# Substitutions in a nanobody directed at a bacterial helix-turn-helix protein

The target was a bacterial helix-turn-helix domain-containing protein, with the sequence: MTSLSSQERTVIQTLLELNYSVRAIARFIKRSPSTVSIEIHQVTPYKAEVAHALALKKRHLPGRHDTLTPAIAVFLNHHIGILKWSPETAAHVLGLPFKTIYNWLNAGRLKLSLADLPDKG

The starting nanobody, numbered sequentially rather than by an antibody scheme, was: QVQLVESGGGLVQAGGSLRLSCAASGFTSSPNAMGWYRQAPGKQRELVAAISSFGSTVYADFVKGRFTISRGNAKNTVYLQMNSLSVEDTAVYYCATTAWDPDSGESKMYWGQGTQVTVSS

In silico complex, binder last:
């Protein structure tokens, strides 16, 4: 019944990288296959760092986040500025259209600039 | 051609240490996770340790605390430091990784030839 730990998420990602099935991963971490399946499908492709940020957002930032709060600003400044996430990934985790993040950037409401964003490919 | 080459196996007294190395070459993209597996006579091949593309480590319950997996600076080499060896660690140790195979359009598992580790009492 316990939520997945950060360590369990890195195990899931590592074993997915080694082509393990949902059932094999579940046996390894001693969790149900449905727990692993639900976890893997929260983000595609599965990245443990993104999945953990989503779980932390649900605990510390419940509900929709259409308003730029200090907690959301800290989240964006860290994940985009430090961890070099794309705004699209950050928006996905927060449940926002990514244009909302660009609107906040353009309005000068974040400690980020367009120079902090990944290059467009 | 994709190749995985193990080295560092041999004969060691119980309580002793060995360091296994695995070098990967011929991949068209960066390798994903890399891992060590072992197979003792009459037993199924089993995961010993793995390290993800981001450096996170996974250990099987039976080896936790005695073995350490690490990755070389170029990330195409993986090591397994094996301490406090017992006769039950006697097995052929295989290096494995997954990588994109453009011919099949799928991620494939690649194996080395294996290196024998023999622990004498």

All structures and binding outcomes described here were predictions, with no experimental measurement behind them.

1. The first variant combined S52->Y and S56->R in the binder's CDR2. S52 had rested against target T14, while S56 had only grazed target T10 and T14. Put simply, the pair was predicted to make the binder hold the target far less tightly. The variant could not be placed reliably on the target, and the starting design remained the parent. There may have been too little room beside the target helix for a much larger side chain, although neither substitution was tested alone.

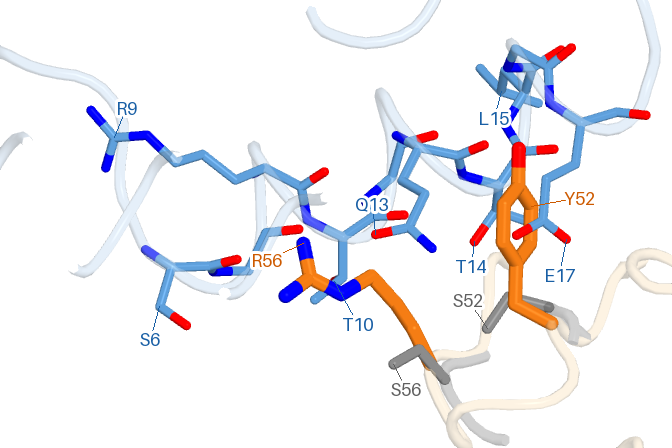
S52->Y and S56->R are overlaid on the parent's pose near target T10, Q13 and T14, with old side chains in gray, new ones in orange and target residues in blue. In every panel, a dashed line is a polar contact in that particular model; the description keeps to bonds found in a majority of the models.

2. F54->S in CDR2 was paired with W100->Y in CDR3. F54 had lain against target Q13 and K47, whereas W100 had made no lasting contact. In the model, this variant engaged the target more strongly than the parent did, and both substitutions were carried forward. S54 formed a hydrogen bond to target Q13, binder N32 gained contact with target E17, and Y100 stayed off the interface. A small hydroxyl group plausibly suited this polar patch better than a phenyl ring, but a contribution from Y100 could not be excluded.

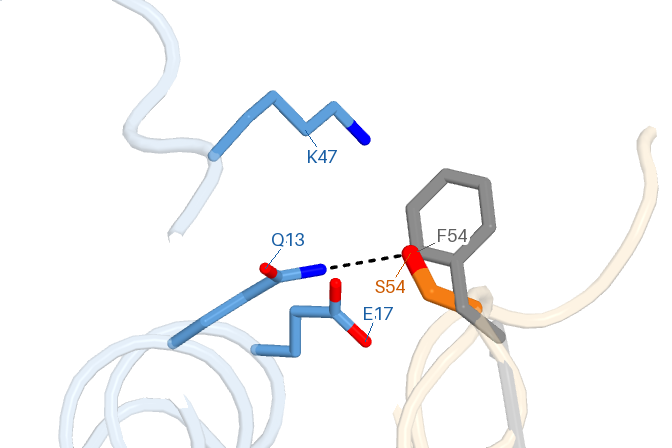
F54->S is shown with target Q13, E17 and K47.

3. S56->N altered a residue that now sat against target T10. As far as predicted binding went, the substitution was beneficial, and the variant became the parent. N56 kept the same contact, while framework residue Y37 lost its packing against target Y20, so the contacts did not explain the gain. One possibility was that asparagine, which readily adopts turn conformations unfavorable to most residues, better suited the shape of CDR2.

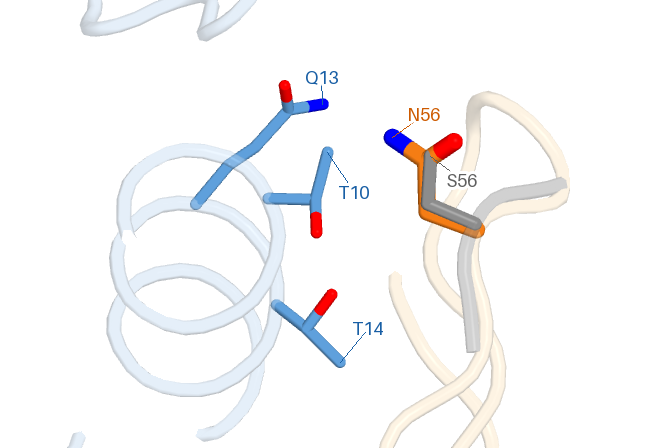
S56->N is shown with target T10, Q13 and T14.

4. K108->E reversed the charge of a CDR3 residue that had only brushed target N19. The computed annotation was roughly affinity-neutral, and the parent was retained. E108 was equally peripheral, and binder Y37 regained its packing against target Y20. Charge at this edge of the interface appeared to matter little.

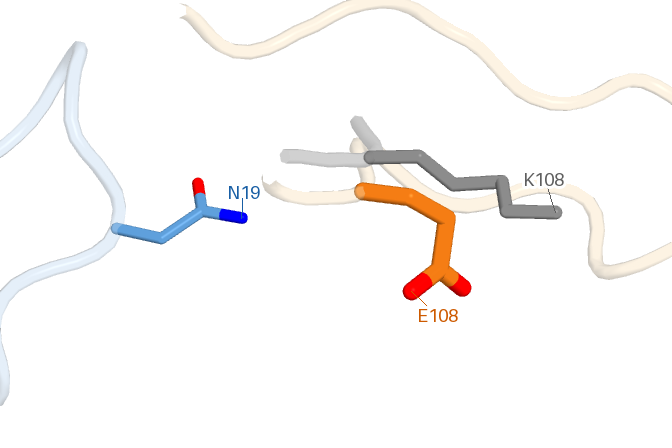
K108->E is shown beside target N19.

5. S53->V replaced a CDR2 serine that had hydrogen-bonded to target E17 through both its backbone and its side chain. In short, the modelled binder held the target less tightly, and the substitution was dropped. V53 kept the backbone bond, but its side chain merely leaned on E17. Hydrogen bonds from binder A33 to target E17 and from binder S54 to target Q13 also disappeared. The likely cost was that of leaving a carboxylate beside a nonpolar group in place of a hydroxyl partner.

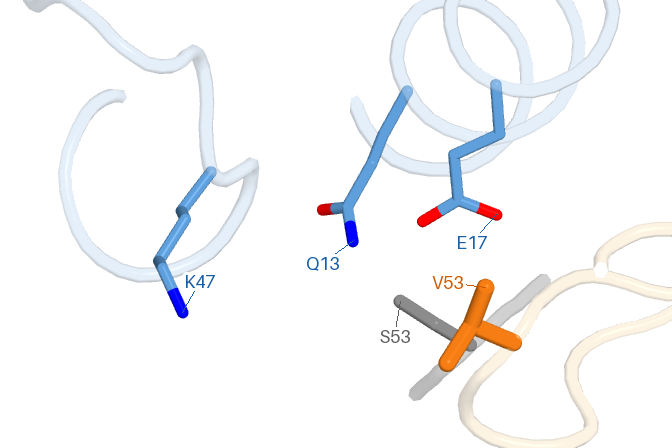
S53->V is shown with target Q13, E17 and K47.

6. N56->G, D103->R and S107->R were introduced together. N56 had contacted target T10, D103 had had no stable partner, and S107 had made backbone and side-chain hydrogen bonds to target N19. The variant was predicted to engage the target more strongly than the parent did, and all three substitutions were kept. R107 retained the backbone bond, lay along N19 and reached the backbone of target E17 with a new hydrogen bond. G56 only skimmed target T10 and T14, R103 remained unengaged, and binder N32 lost contact with target E17. The reach of arginine or the backbone freedom of glycine could have helped, but this variant did not separate the effects.

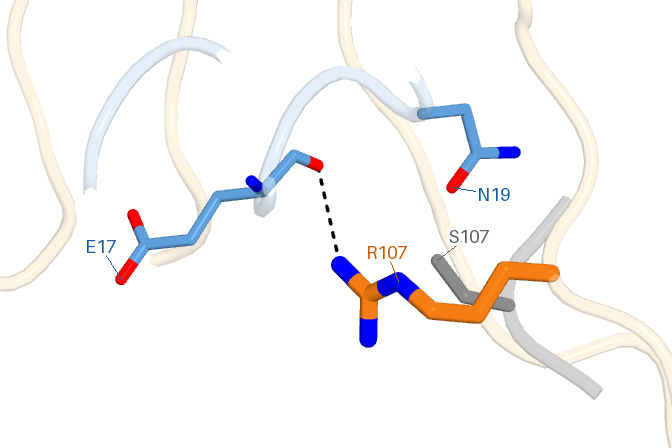
S107->R is shown with target E17 and N19.

7. A33->Y in CDR1 accompanied I51->Q in CDR2. A33 had nestled against target E17 and L18, and I51 had scarcely reached target T14. For predicted binding, the pair was severely detrimental, and it was discarded. No dependable bound arrangement emerged. Tyrosine may have overfilled a space suited to a methyl group, or glutamine may have disturbed the nonpolar packing that usually supports CDR2.

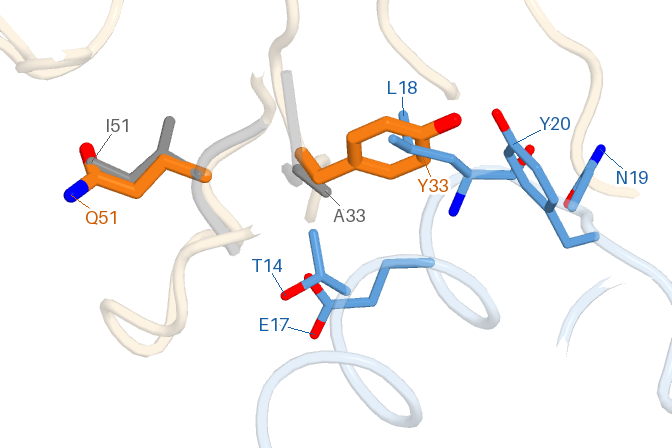
A33->Y and I51->Q are overlaid on the parent's pose near target T14, E17 and L18.

8. This variant carried S54->F, Y100->F and R107->P. S54 had hydrogen-bonded to target Q13, R107 had bonded to target E17 and N19, and Y100 had made no persistent contact. The set was annotated as strongly affinity-reducing in the prediction and was not kept. F54 touched Q13 without a hydrogen bond, P107 hardly met N19, and binder T98 also lost contact with N19. Proline lacks both a backbone NH and the reach of arginine, which probably explained the bonds lost at position 107, although its share of the decline was unresolved.

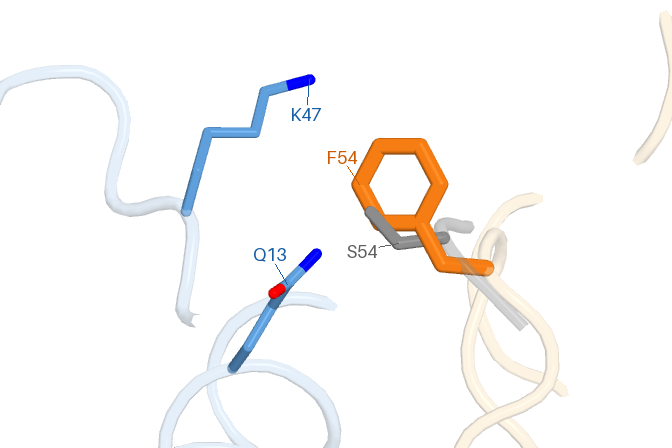
S54->F is shown with target Q13 and K47.

9. S54->F and R107->P were next combined with E106->A. The same serine and arginine bonds to target Q13, E17 and N19 were at stake, while E106 had had no regular target partner. Put simply, the binder was expected to stick less tightly, and the parent stood. F54 again lay against Q13, P107 only grazed N19, and binder T98 lost its N19 contact. The repeated decline pointed to the two shared substitutions without distinguishing them. The contacts did not show why it was milder here.

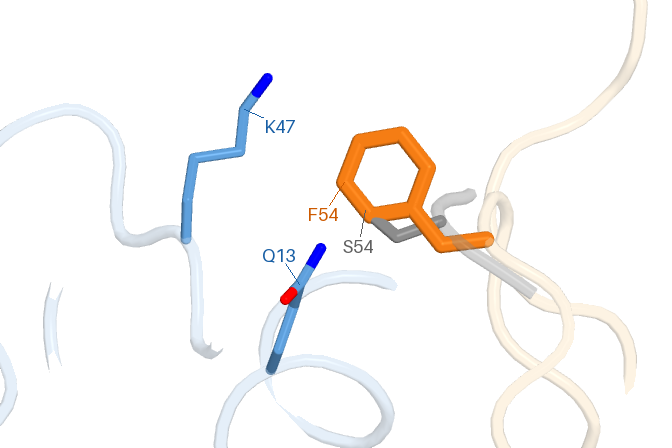
S54->F is shown in this variant beside target Q13 and K47.

10. S54->H was tested with A96->M and M109->H in CDR3. S54 had bonded to target Q13, while target L18 had been touched lightly by A96 and more fully by M109. The modelled variant engaged the target less strongly than the parent did and was set aside. H54 kept the Q13 bond and met target K47, M96 pressed against L18, and H109 bonded to the L18 backbone and contacted target N19. Binder T98 lost its N19 contact, and binder R107 its bond to target E17. The added contacts thus brought no net benefit, perhaps because the nonpolar fit around L18 had been disturbed, though no single substitution could be blamed.

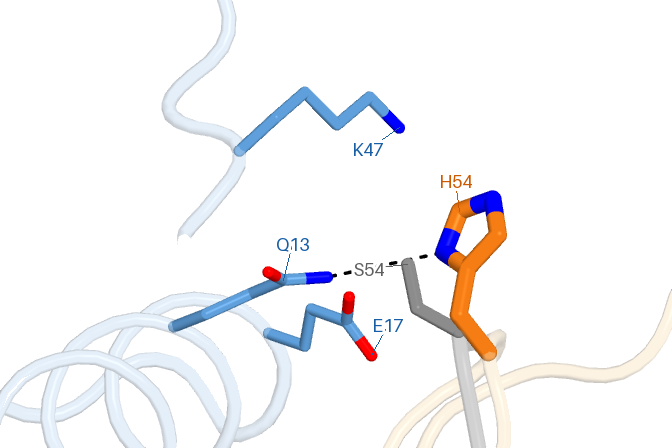
S54->H is shown with target Q13, E17 and K47.

11. S53->R replaced a serine whose hydroxyl now bonded to both target E17 and K47. As far as computed binding went, the substitution was detrimental, and it was not adopted. R53 preserved only the backbone bond to E17, and binder R107 lost its own bond to that residue. Despite its complementary charge, arginine formed no salt bridge with E17. Together with the valine result, this suggested that the site favored a short hydrogen-bonding side chain.

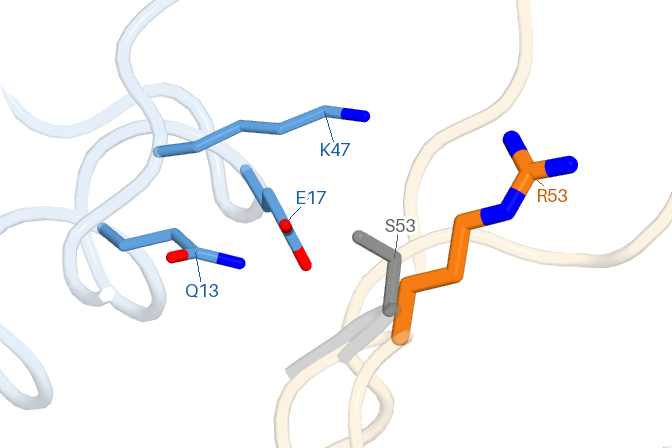
S53->R is shown with target Q13, E17 and K47.

12. G56->S restored the starting residue where glycine had lightly touched target T10 and T14. The predicted annotation was strongly affinity-reducing, so glycine stayed. S56 settled against T10, but the backbone bond from binder T57 to target Q7 was lost, as was the bond from binder R107 to target E17. Glycine and asparagine had each outperformed serine in a direct comparison, consistent with a turn in which backbone geometry mattered more than contact with T10.

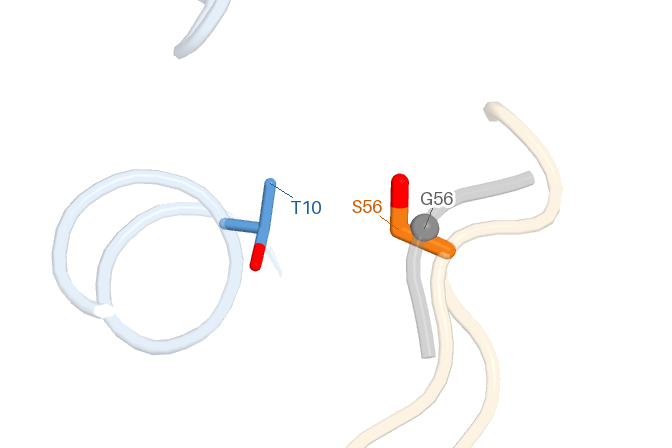
G56->S is shown beside target T10.

13. S52->T added a methyl group to the serine lying against target T14. In plain terms, the binder was predicted to stick far less tightly, and the parent was kept. T52 still contacted T14, and only the bond from binder R107 to target E17 disappeared, so the contacts offered little explanation for so large an effect. A space too tight for a branched or bulky side chain would have fitted both this result and that of the earlier tyrosine-containing variant.

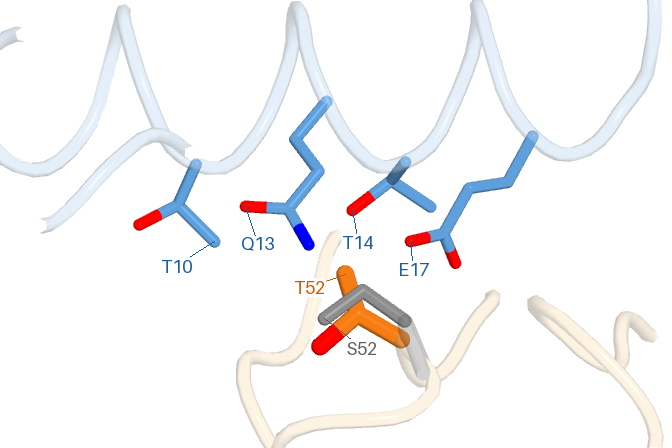
S52->T is shown with target T10, Q13, T14 and E17.

14. I51->L reshaped a side chain that had been in marginal contact with target T14. In the model, the variant engaged the target about as strongly as the parent did, and it was not carried forward. L51 remained marginal, while binder T98 lost contact with target N19 and binder R107 lost its bond to target E17. Those two interactions therefore seemed dispensable.

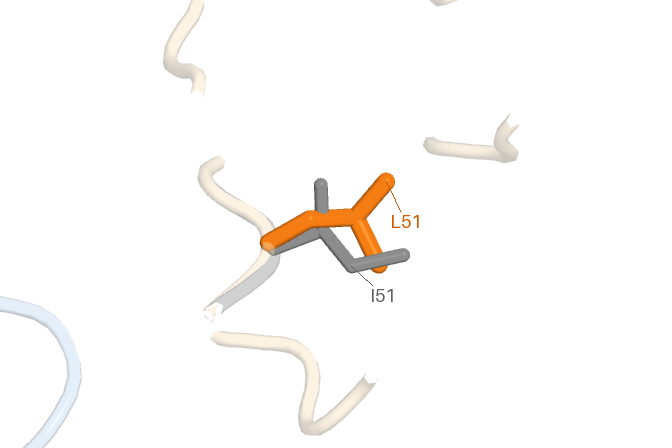
I51->L is shown with no target residue near enough to be drawn.

15. I51->V shortened the same residue at the fringe of target T14. For predicted binding, the substitution was essentially neutral, and isoleucine was retained. V51 was similarly remote, while binder R107 exchanged its bond to target E17 for bonds to target N19 and the backbone of target L16. Position 51 apparently tolerated different aliphatic side chains, as expected of a mainly structural residue.

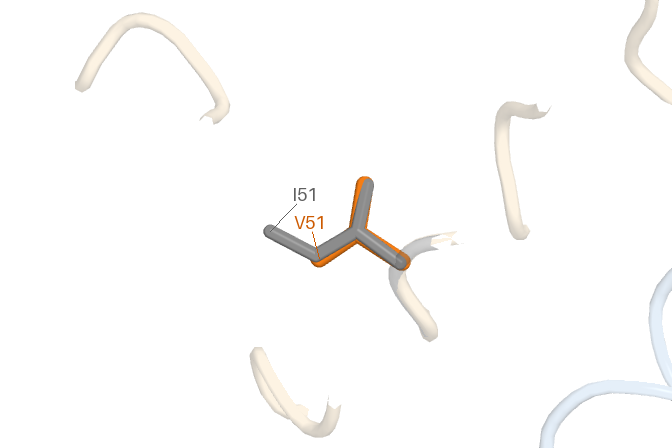
I51->V is shown without target residues, none being close enough.

16. S104->T changed a CDR3 residue that had made no sustained target contact. Its computed annotation was approximately affinity-neutral, and the parent was unchanged. T104 likewise found no partner, presumably because this part of the loop lay outside the interface.

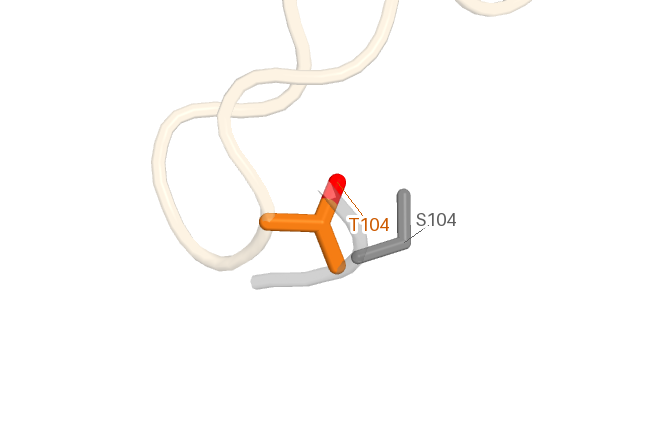
S104->T is shown with no target residue within drawing range.

The best design overall was variant 6, which was predicted to bind far better than the starting nanobody and had a confidently modelled interface. Relative to the start it carried F54->S, S56->G, W100->Y, D103->R and S107->R, giving the sequence: QVQLVESGGGLVQAGGSLRLSCAASGFTSSPNAMGWYRQAPGKQRELVAAISSSGGTVYADFVKGRFTISRGNAKNTVYLQMNSLSVEDTAVYYCATTAYDPRSGERKMYWGQGTQVTVSS

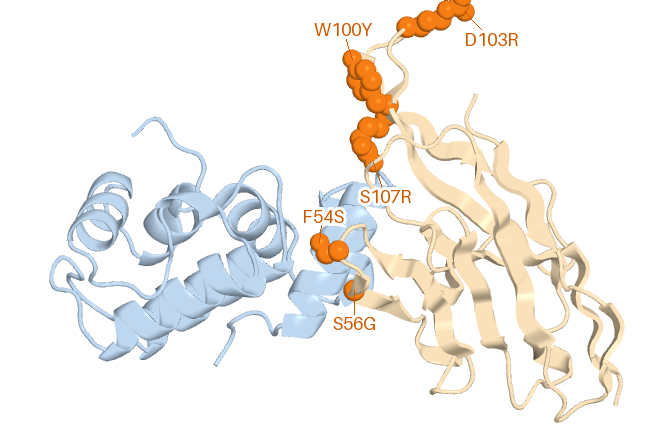
The whole final complex is shown with the target in pale blue, the binder in pale orange and the side chains that differ from the start as orange spheres.

Taken together, the predictions favored a binder with small CDR2 residues along the target helix running from Q7 to L18. Single substitutions gave the clearest support to binder S52 against target T14, binder S53 bonding to target E17 and K47, and glycine at position 56, next to the backbone bond from binder T57 to target Q7. Combined substitutions gave less direct support to serine at 54 for target Q13, alanine at 33 for target E17 and L18, arginine at 107 for target N19, and methionine at 109 for target L18.

The rest of the modelled interface was never varied. Binder L47 and V58 supplied nonpolar contact with target F28, and V58 also covered target V11 and T14. Binder Y37 hydrogen-bonded to target Y20, and binder T98 to the backbone of target E17.

The predictions disfavored added bulk at binder position 52, loss of the short hydroxyl side chain at 53 and a return to serine at 56. Combinations containing Y33 with Q51, F54 with P107, or H54 with M96 and H109 were also disfavored, whereas aliphatic exchanges at 51 and the peripheral substitutions at 104 and 108 made little predicted difference.